An aspartate on a loop, just past the end of a helix, marked one edge of the site on this target, a SiaC family regulatory phosphoprotein domain-containing protein from a Bacteroidota bacterium. The binder was a 120-residue nanobody. All the structures here, and every gain, loss or tie, came from computation rather than measurement.

Target: MNVLKIDSTDDSPSIYLDAENLVFKIHGVSIPENANATFLPVIEWIDNYCNDIDTLKCEFFFQYLSSSTHTVLFHLLQKLEDLYKKGKNYSILWCYEKPDEDMLKTGINFSGILDIPFEFEPKD

Starting nanobody: QVQLQESGGGLVQPGGSLRLSCAASGSTFGIRVLGWYRQDPGKGRELVALILKPGIIHYAGSVKGRFTISRDNAKNTVYLEMSSLKPEDTAVYYCNAILKLNRYSAEEFWGQGTQVTVSS

Predicted complex (target, then binder):
């Protein structure tokens, strides 16, 4: 059973990935000192398990993103896009806090570059 | 390059309706996202409505149920049908397009804006 569960900190998001139950959730604040190290376990999980997962809704909900996280996140989203292009039923659920127009715009900008479908969900 | 031209703004009474149009010209093939934003003086632009792909539409909560975004591909035009207008809807409305350039980048285009004023 291949579950990646990392609790949030003041400067890194919570991560809950579950290949058996088809869960992909990354929530919280991301301003880590080393964004590559913070997200490396997610990239490894995708590499190890997503070839066997045909349907996945990948949920992202950030209150804050550093510029270094933005870059790492784009590469992570491109890996999901590559799986989508191979025919997998993958999508992105981009959640945002209702007043956070900047976070919404970040998701919109990603959706304009990437072929993987995005949905946007405001949160109270 | 993409050029966006808004029209249809004006003065309307509360409860009234307007239809905004945004004509896109130039190299429109790679346009992936079309939308309407609005702005009060001295504030940032806020989203009103988006069309992402055929059948994928998103509205700001403040306009959902009152505004409808649509696209006419033959005319390269996006519309915003506004009904049940409130004084709070008073703003400059901007058309926005995101054009995909390649696998790694996109370019964003804005119209010049059209004023909508809702006042008795």
């Amino acid at each position: 059973m291949n579950v990646l569960k990392i609790d949030s900190t003041d400067d890194s998001p919570s991560i809950y990935l579950d290949a058996e139950n088809l869960v992909f959730k990354i929530h919280g604040v991301s301003i880590p000192e080393n964004a590559n190290a913070t997200f490396l376990p997610v990239i490894e999980w995708i590499d190890n398990y997503c070839n066997d997962i045909d349907t996945l809704k990948c949920e992202f909900f950030f209150q804050y993103l550093s510029s270094s996280t933005h870059t790492v996140l784009f590469h992570l989203l491109q890996k999901l896009e590559d799986l989508y292009k191979k025919g997998k039923n993958y999508s992105i659920l981009w959640c945002y806090e209702k007043p956070d127009e900047d976070m919404l715009k970040t998701g919109i900008n990603f959706s304009g570059i990437l072929d993987i479908p995005f949905e946007f969900e405001p949160k109270d | 390059q993409v050029q966006l031209q808004e029209s249809g703004g004006g003065l309307v009474q509360p409860g009234g309706s307007l239809r905004l149009s945004c004509a896109a010209s130039g190299s429109t093939f790679g346009i992936r996202v079309l939308g309407w934003y609005r702005q009060d003086p001295g504030k940032g632009r806020e989203l009103v409505a988006l069309i992402l792909k055929p059948g994928i539409i998103h509205y700001a909560g403040s306009v959902k149920g009152r505004f409808t975004i649509s696209r006419d591909n033959a005319k390269n035009t996006v519309y915003l049908e506004m009904s049940s207008l409130k004084p709070e809807d008073t703003a400059v409305y901007y058309c926005n397009a995101i054009l995909k350039l390649n696998r790694y980048s996109a370019e964003e285009f804005w119209g010049q804006g059209t004023q909508v004023t809702v006042s008795s």

Numbering runs sequentially along each chain, with no antibody scheme. At the start, binder Arg32 and Lys100 formed salt bridges with that aspartate, target Asp115, while binder Leu50 and Ile98 lay against the helix at target Ile108. Each variant was made from, and compared with, the best design so far, called the incumbent. Mutated residues are always the binder's.

The first variant changed Ile98 to Val in CDR3, where the isoleucine packed against target Ile108 and Gly112. The calculation strongly disfavored it. Valine only grazed those residues and target Asn109, so losing a methylene probably loosened the fit against the helix. The starting design remained the incumbent.

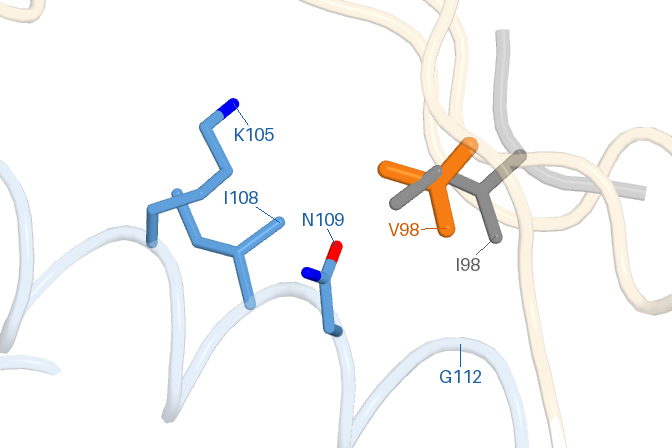
Ile98 to Val beside target Lys105, Ile108, Asn109 and Gly112, with the old side chain gray, the new one orange and target residues blue. The close-ups each come from a single predicted structure, whose polar contacts are dashed; a bond that most other predictions lack is treated as absent in the text.

In CDR2, Leu50 rested on target Ile108, and the mutation was Leu50 to Met. This ranked about level and was not kept. Methionine held that contact and also reached target Phe120, suggesting that a flexible hydrophobic chain fitted but offered no net advantage.

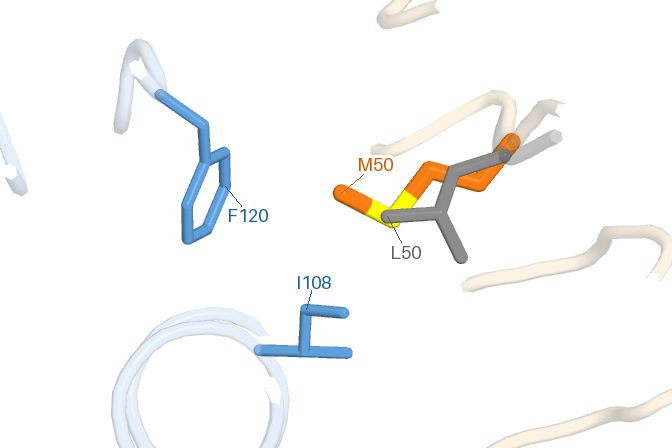
Leu50 to Met with target Ile108 and Phe120.

Asn102 to Val and Ala106 to Phe were tried together in CDR3. The asparagine had brushed target Ile113, and the alanine had packed against it. The variant was a far poorer predicted binder, with no reliable docking arrangement. A phenyl ring may have crowded a space suited to a methyl group, although neither mutation was tested alone.

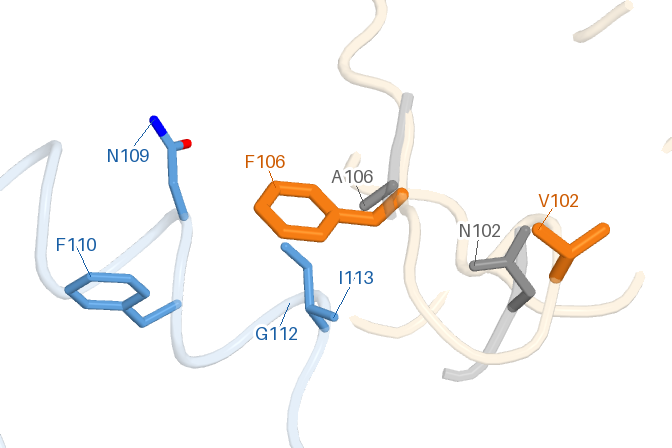
Ala106 to Phe and Asn102 to Val, overlaid on the earlier pose, near target Asn109, Phe110, Gly112 and Ile113.

Another variant combined Arg32 to Leu in CDR1 with Tyr104 to Val in CDR3. Besides pairing with target Asp115, the arginine lay on target Gly112, while the tyrosine leaned on target Gln78. The pair was expected to hurt badly, and the binder could not be placed with confidence. Leucine cannot form side-chain hydrogen bonds or salt bridges, a plausible handicap beside that loop, but the valine may have contributed.

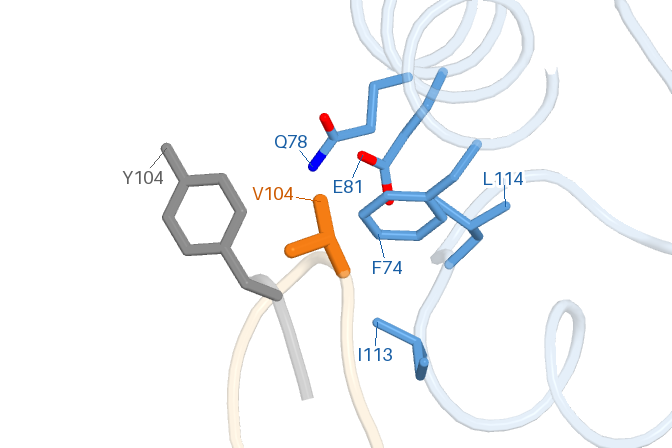
Tyr104 to Val, overlaid on the earlier pose, near target Phe74, Gln78, Glu81, Ile113 and Leu114.

Lys100 to Asn came with Tyr104 to Pro, again replacing the ring on target Gln78. The lysine packed on target Ile113, hydrogen-bonded to its backbone and formed a salt bridge with target Asp115. This variant ranked much worse and yielded no trustworthy pose. Asparagine lacks lysine's reach and charge, and proline restricts the backbone, so either could have upset CDR3.

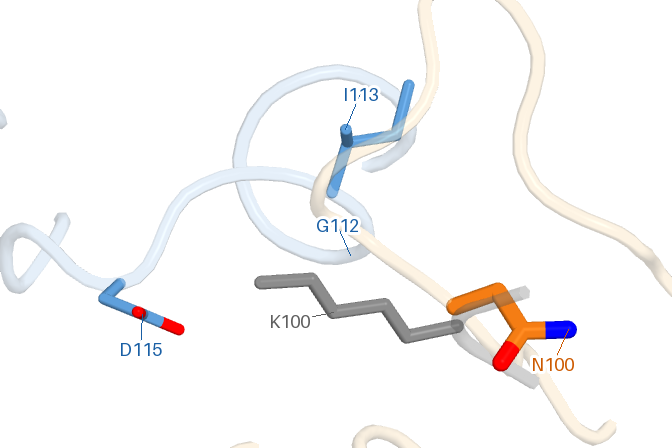
Lys100 to Asn, overlaid on the earlier pose, with target Gly112, Ile113 and Asp115.

Pro54 to Asn altered a CDR2 residue that had no consistent contact with the target. The calculation favored it, and it became the incumbent. The asparagine only skimmed target Pro117, and binder Leu52 lost its packing on target Phe120, so the contacts did not explain the gain. Removing proline may have let the loop relax.

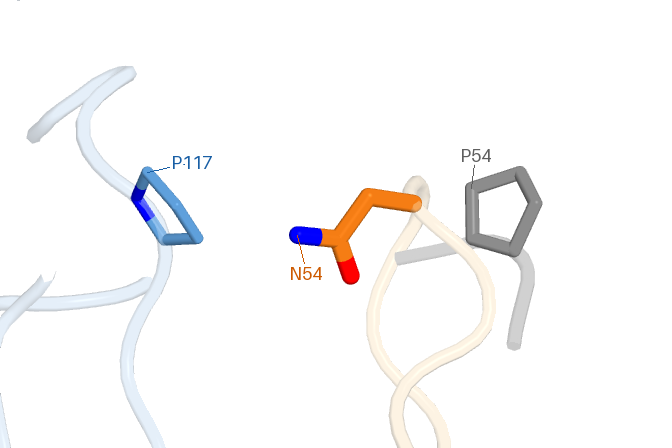
Pro54 to Asn near target Pro117, with the old binder superimposed on the new pose.

Arg32 to Lys was then paired with Leu52 to Glu. In the incumbent, the arginine touched target Gly112, bridged to Asp115 and hydrogen-bonded to the Leu114 backbone. The leucine lay loosely near target Ser111, Phe118 and Phe120. The result was a better predicted binder, and both mutations were carried forward. Lysine preserved arginine's contacts and added a hydrogen bond to the target Ser111 backbone, whereas glutamate only brushed the two phenylalanines. Binder Ile98 gained packing on target Gly112, and binder Ala106 lost its packing on target Ile113. An ammonium group suits the exposed carbonyls at a helix end, which may explain the gain, though the two mutations were not separated.

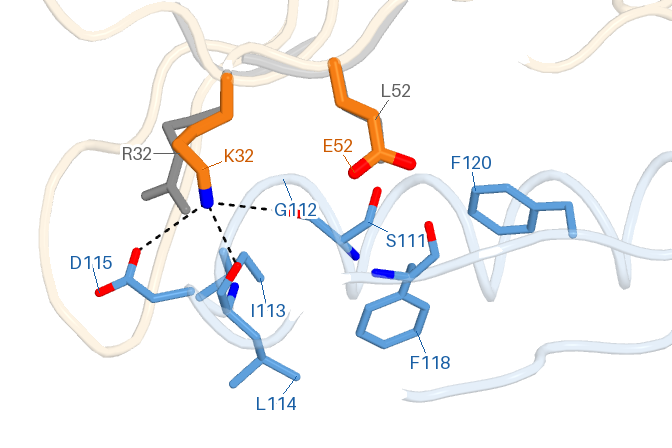
Arg32 to Lys and Leu52 to Glu with target Ser111, Gly112, Ile113, Leu114, Asp115, Phe118 and Phe120.

Tyr104 to Phe removed the hydroxyl from the ring resting on target Gln78. The calculation was essentially indifferent, so tyrosine stayed. Phenylalanine made only glancing contact with target Phe74, Gln78 and Ile113, implying that neither the hydroxyl nor close packing there counted for much.

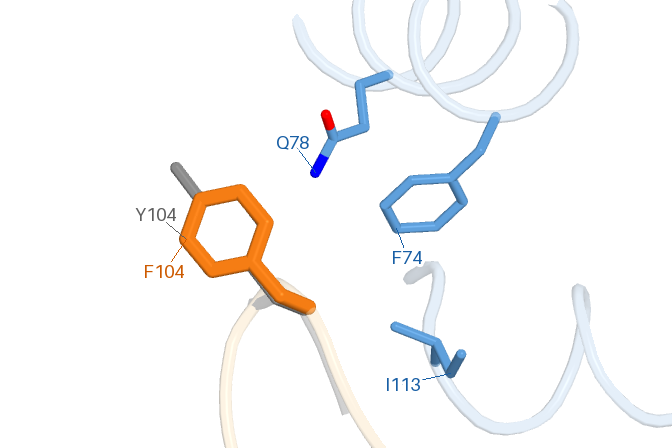
Tyr104 to Phe with target Phe74, Gln78 and Ile113.

Ile31 to Phe in CDR1 was combined with Glu52 to Gln. The isoleucine had no lasting target contact, and the glutamate sat at the fringe of target Phe118 and Phe120. Together they were predicted to stabilize the complex, making this the new incumbent. Phe31 also stayed off the target, but Gln52 hydrogen-bonded to the backbone of target Phe118. An amide can donate a hydrogen bond where a carboxylate cannot, which offers a likely reason without excluding an indirect effect of Phe31. Binder Arg103 gained packing on target Gln78. The improvement came even though binder Lys32 lost its salt bridge to target Asp115 and binder Ile98 eased off target Ile108.

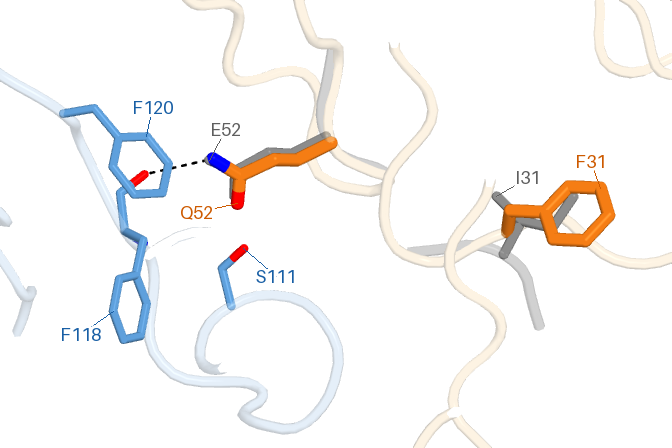
Glu52 to Gln and Ile31 to Phe, with target Ser111, Phe118 and Phe120.

At the base of CDR3, Asn96 to His replaced a residue in faint contact with target Lys105. It was expected neither to help nor to hurt, and was left behind. Histidine was just as peripheral. Binder Ile98 regained packing on target Ile108 while binder Tyr37 lost its hydrogen bond to target Lys105, perhaps an even trade.

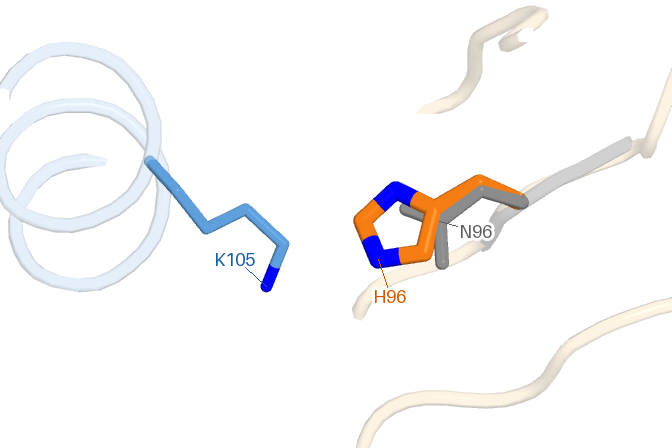
Asn96 to His beside target Lys105.

Tyr104 to Leu put an aliphatic side chain in place of the ring on target Gln78. The ranking hardly moved, and the incumbent stood. Leucine grazed target Phe74, Gln78 and Ile113, and binder Arg103 no longer packed on Gln78. Aromaticity appeared dispensable here.

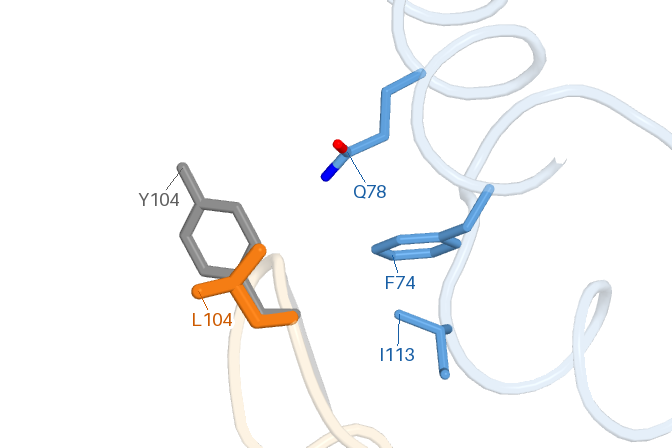
Tyr104 to Leu with target Phe74, Gln78 and Ile113.

Asn102 to Asp added a negative charge to a residue that just reached target Ile113. This was a comparable predicted binder and was not adopted. The aspartate kept the same marginal contact, probably leaving its charge in solvent.

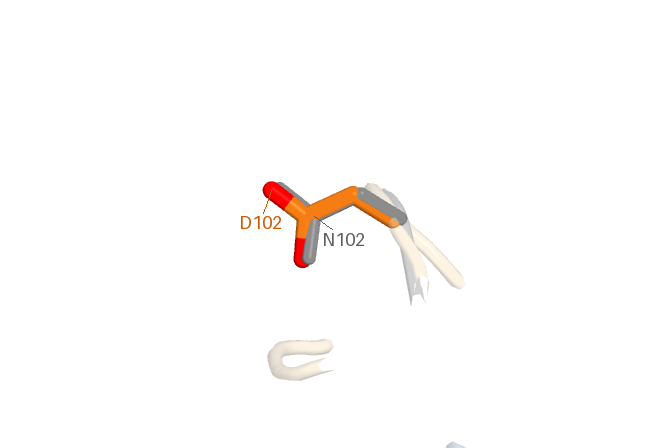
Asn102 to Asp, with no target residue near enough to draw.

Val33 to Leu in CDR1 accompanied Gln52 to Phe. The valine lightly touched target Ile108, Ser111 and Gly112, and the glutamine held the target Phe118 backbone. The variant was predicted to destabilize the complex severely. Leu33 still brushed target Ile108 and Ser111, and Phe52 packed on target Ser111 and Phe120, but the bond to Phe118 was gone. Binder His58 also lost its hydrogen bonds to target Tyr96 and the Phe120 backbone. The added bulk, from either mutation, may have displaced the binder from these strands.

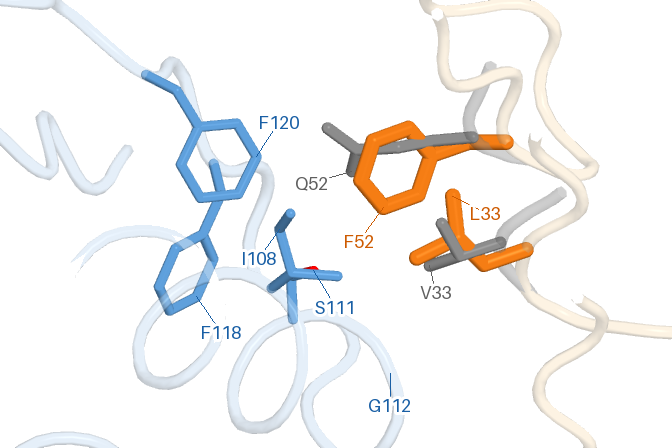
Gln52 to Phe and Val33 to Leu with target Ile108, Ser111, Gly112, Phe118 and Phe120.

Tyr104 to Asp and Ser105 to Val changed neighbors that had, respectively, packed on target Gln78 and skimmed target Ile113. The calculation showed no real preference, so neither was retained. Aspartate hydrogen-bonded to target Gln78, and valine remained peripheral. Binder Ile98 and Ala106 regained packing on target Ile108 and Ile113, while the bond from binder Tyr37 to target Lys105 disappeared. Even a small acid seemed acceptable at position 104.

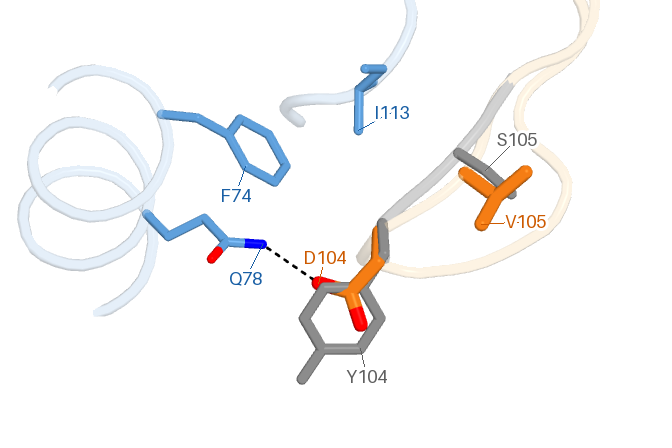
Tyr104 to Asp and Ser105 to Val with target Phe74, Gln78 and Ile113.

Leu50 to Trp was tested with Tyr104 to Ser. By then the leucine packed on both target Ile108 and Phe120, and the tyrosine still lay on target Gln78. This ranked far worse. Tryptophan kept leucine's partners, serine hydrogen-bonded to target Gln78, and binder Ala106 packed on target Ile113. However, binder Leu47 came off target Ile108, and binder His58 lost both its packing and its backbone hydrogen bond at target Phe120. Given the tolerance seen at 104, crowding by the indole was the likelier cause, though it was not isolated.

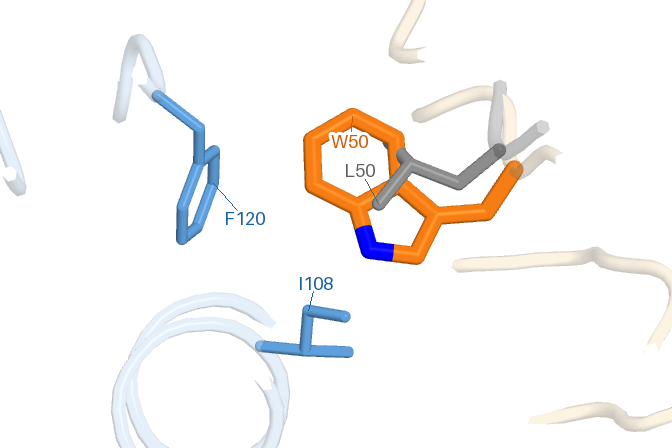
Leu50 to Trp with target Ile108 and Phe120.

Lys100 to Ile was joined by Asn102 to Phe. The lysine still engaged target Ile113 and Asp115, despite the like charge of target Lys85 nearby, and the asparagine only brushed Ile113. The calculation heavily disfavored the pair and found no dependable pose. Losing lysine's charge and hydrogen bond was a plausible cause, as with the earlier asparagine, but a hydrophobic residue at 102 had also featured in another variant that would not dock.

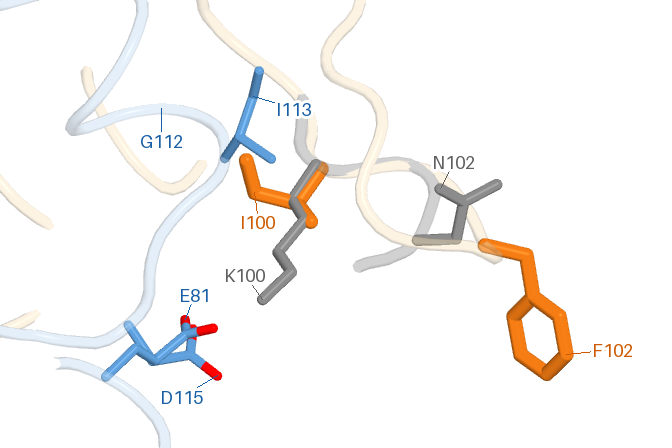
Lys100 to Ile and Asn102 to Phe, overlaid on the earlier pose, with target Glu81, Gly112, Ile113 and Asp115.

The best design overall carried Ile31 to Phe, Arg32 to Lys, Leu52 to Gln and Pro54 to Asn. It was a far better predicted binder than the start, with a confidently modelled interface.

Final nanobody: QVQLQESGGGLVQPGGSLRLSCAASGSTFGFKVLGWYRQDPGKGRELVALIQKNGIIHYAGSVKGRFTISRDNAKNTVYLEMSSLKPEDTAVYYCNAILKLNRYSAEEFWGQGTQVTVSS

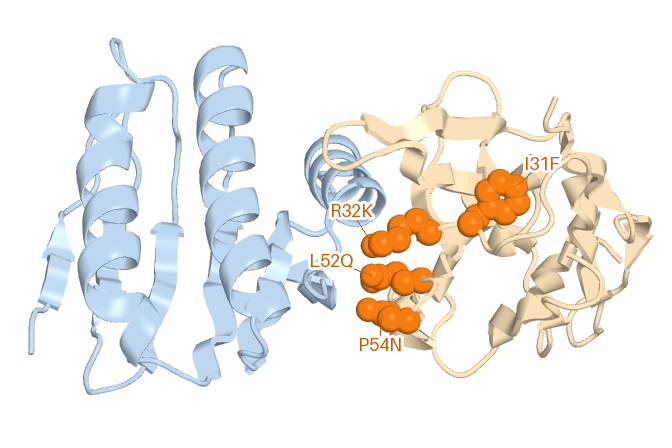
The whole final complex, with the target pale blue, the binder pale orange and side chains that differ from the start as orange spheres.

Taken together, the predictions favored lysines at binder positions 32 and 100, bonding to the target backbone from Ser111 to Leu114, with Lys100 also pairing with target Asp115. They favored medium-sized hydrophobic side chains on the helix around target Ile108 and Gly112: leucine or methionine at binder position 50, and isoleucine at 98. Along the target strands, the preferred design used binder Gln52 to bond with Phe118 and binder His58 to hold Tyr96 and Phe120, with asparagine replacing proline at 54.

Other contacts were never tested by mutation: binder Arg103 with target Glu81 and Asp82, binder Tyr37 and Glu108 with target Lys105, and binder Leu47 with target Glu101, Leu104 and Ile108. Binder position 104 accepted quite varied side chains. The predictions argued against shortening Ile98 and, less certainly because those mutations came in pairs, against removing the positive charge at 32 or 100 or placing large aromatics at 50, 52, 102 or 106.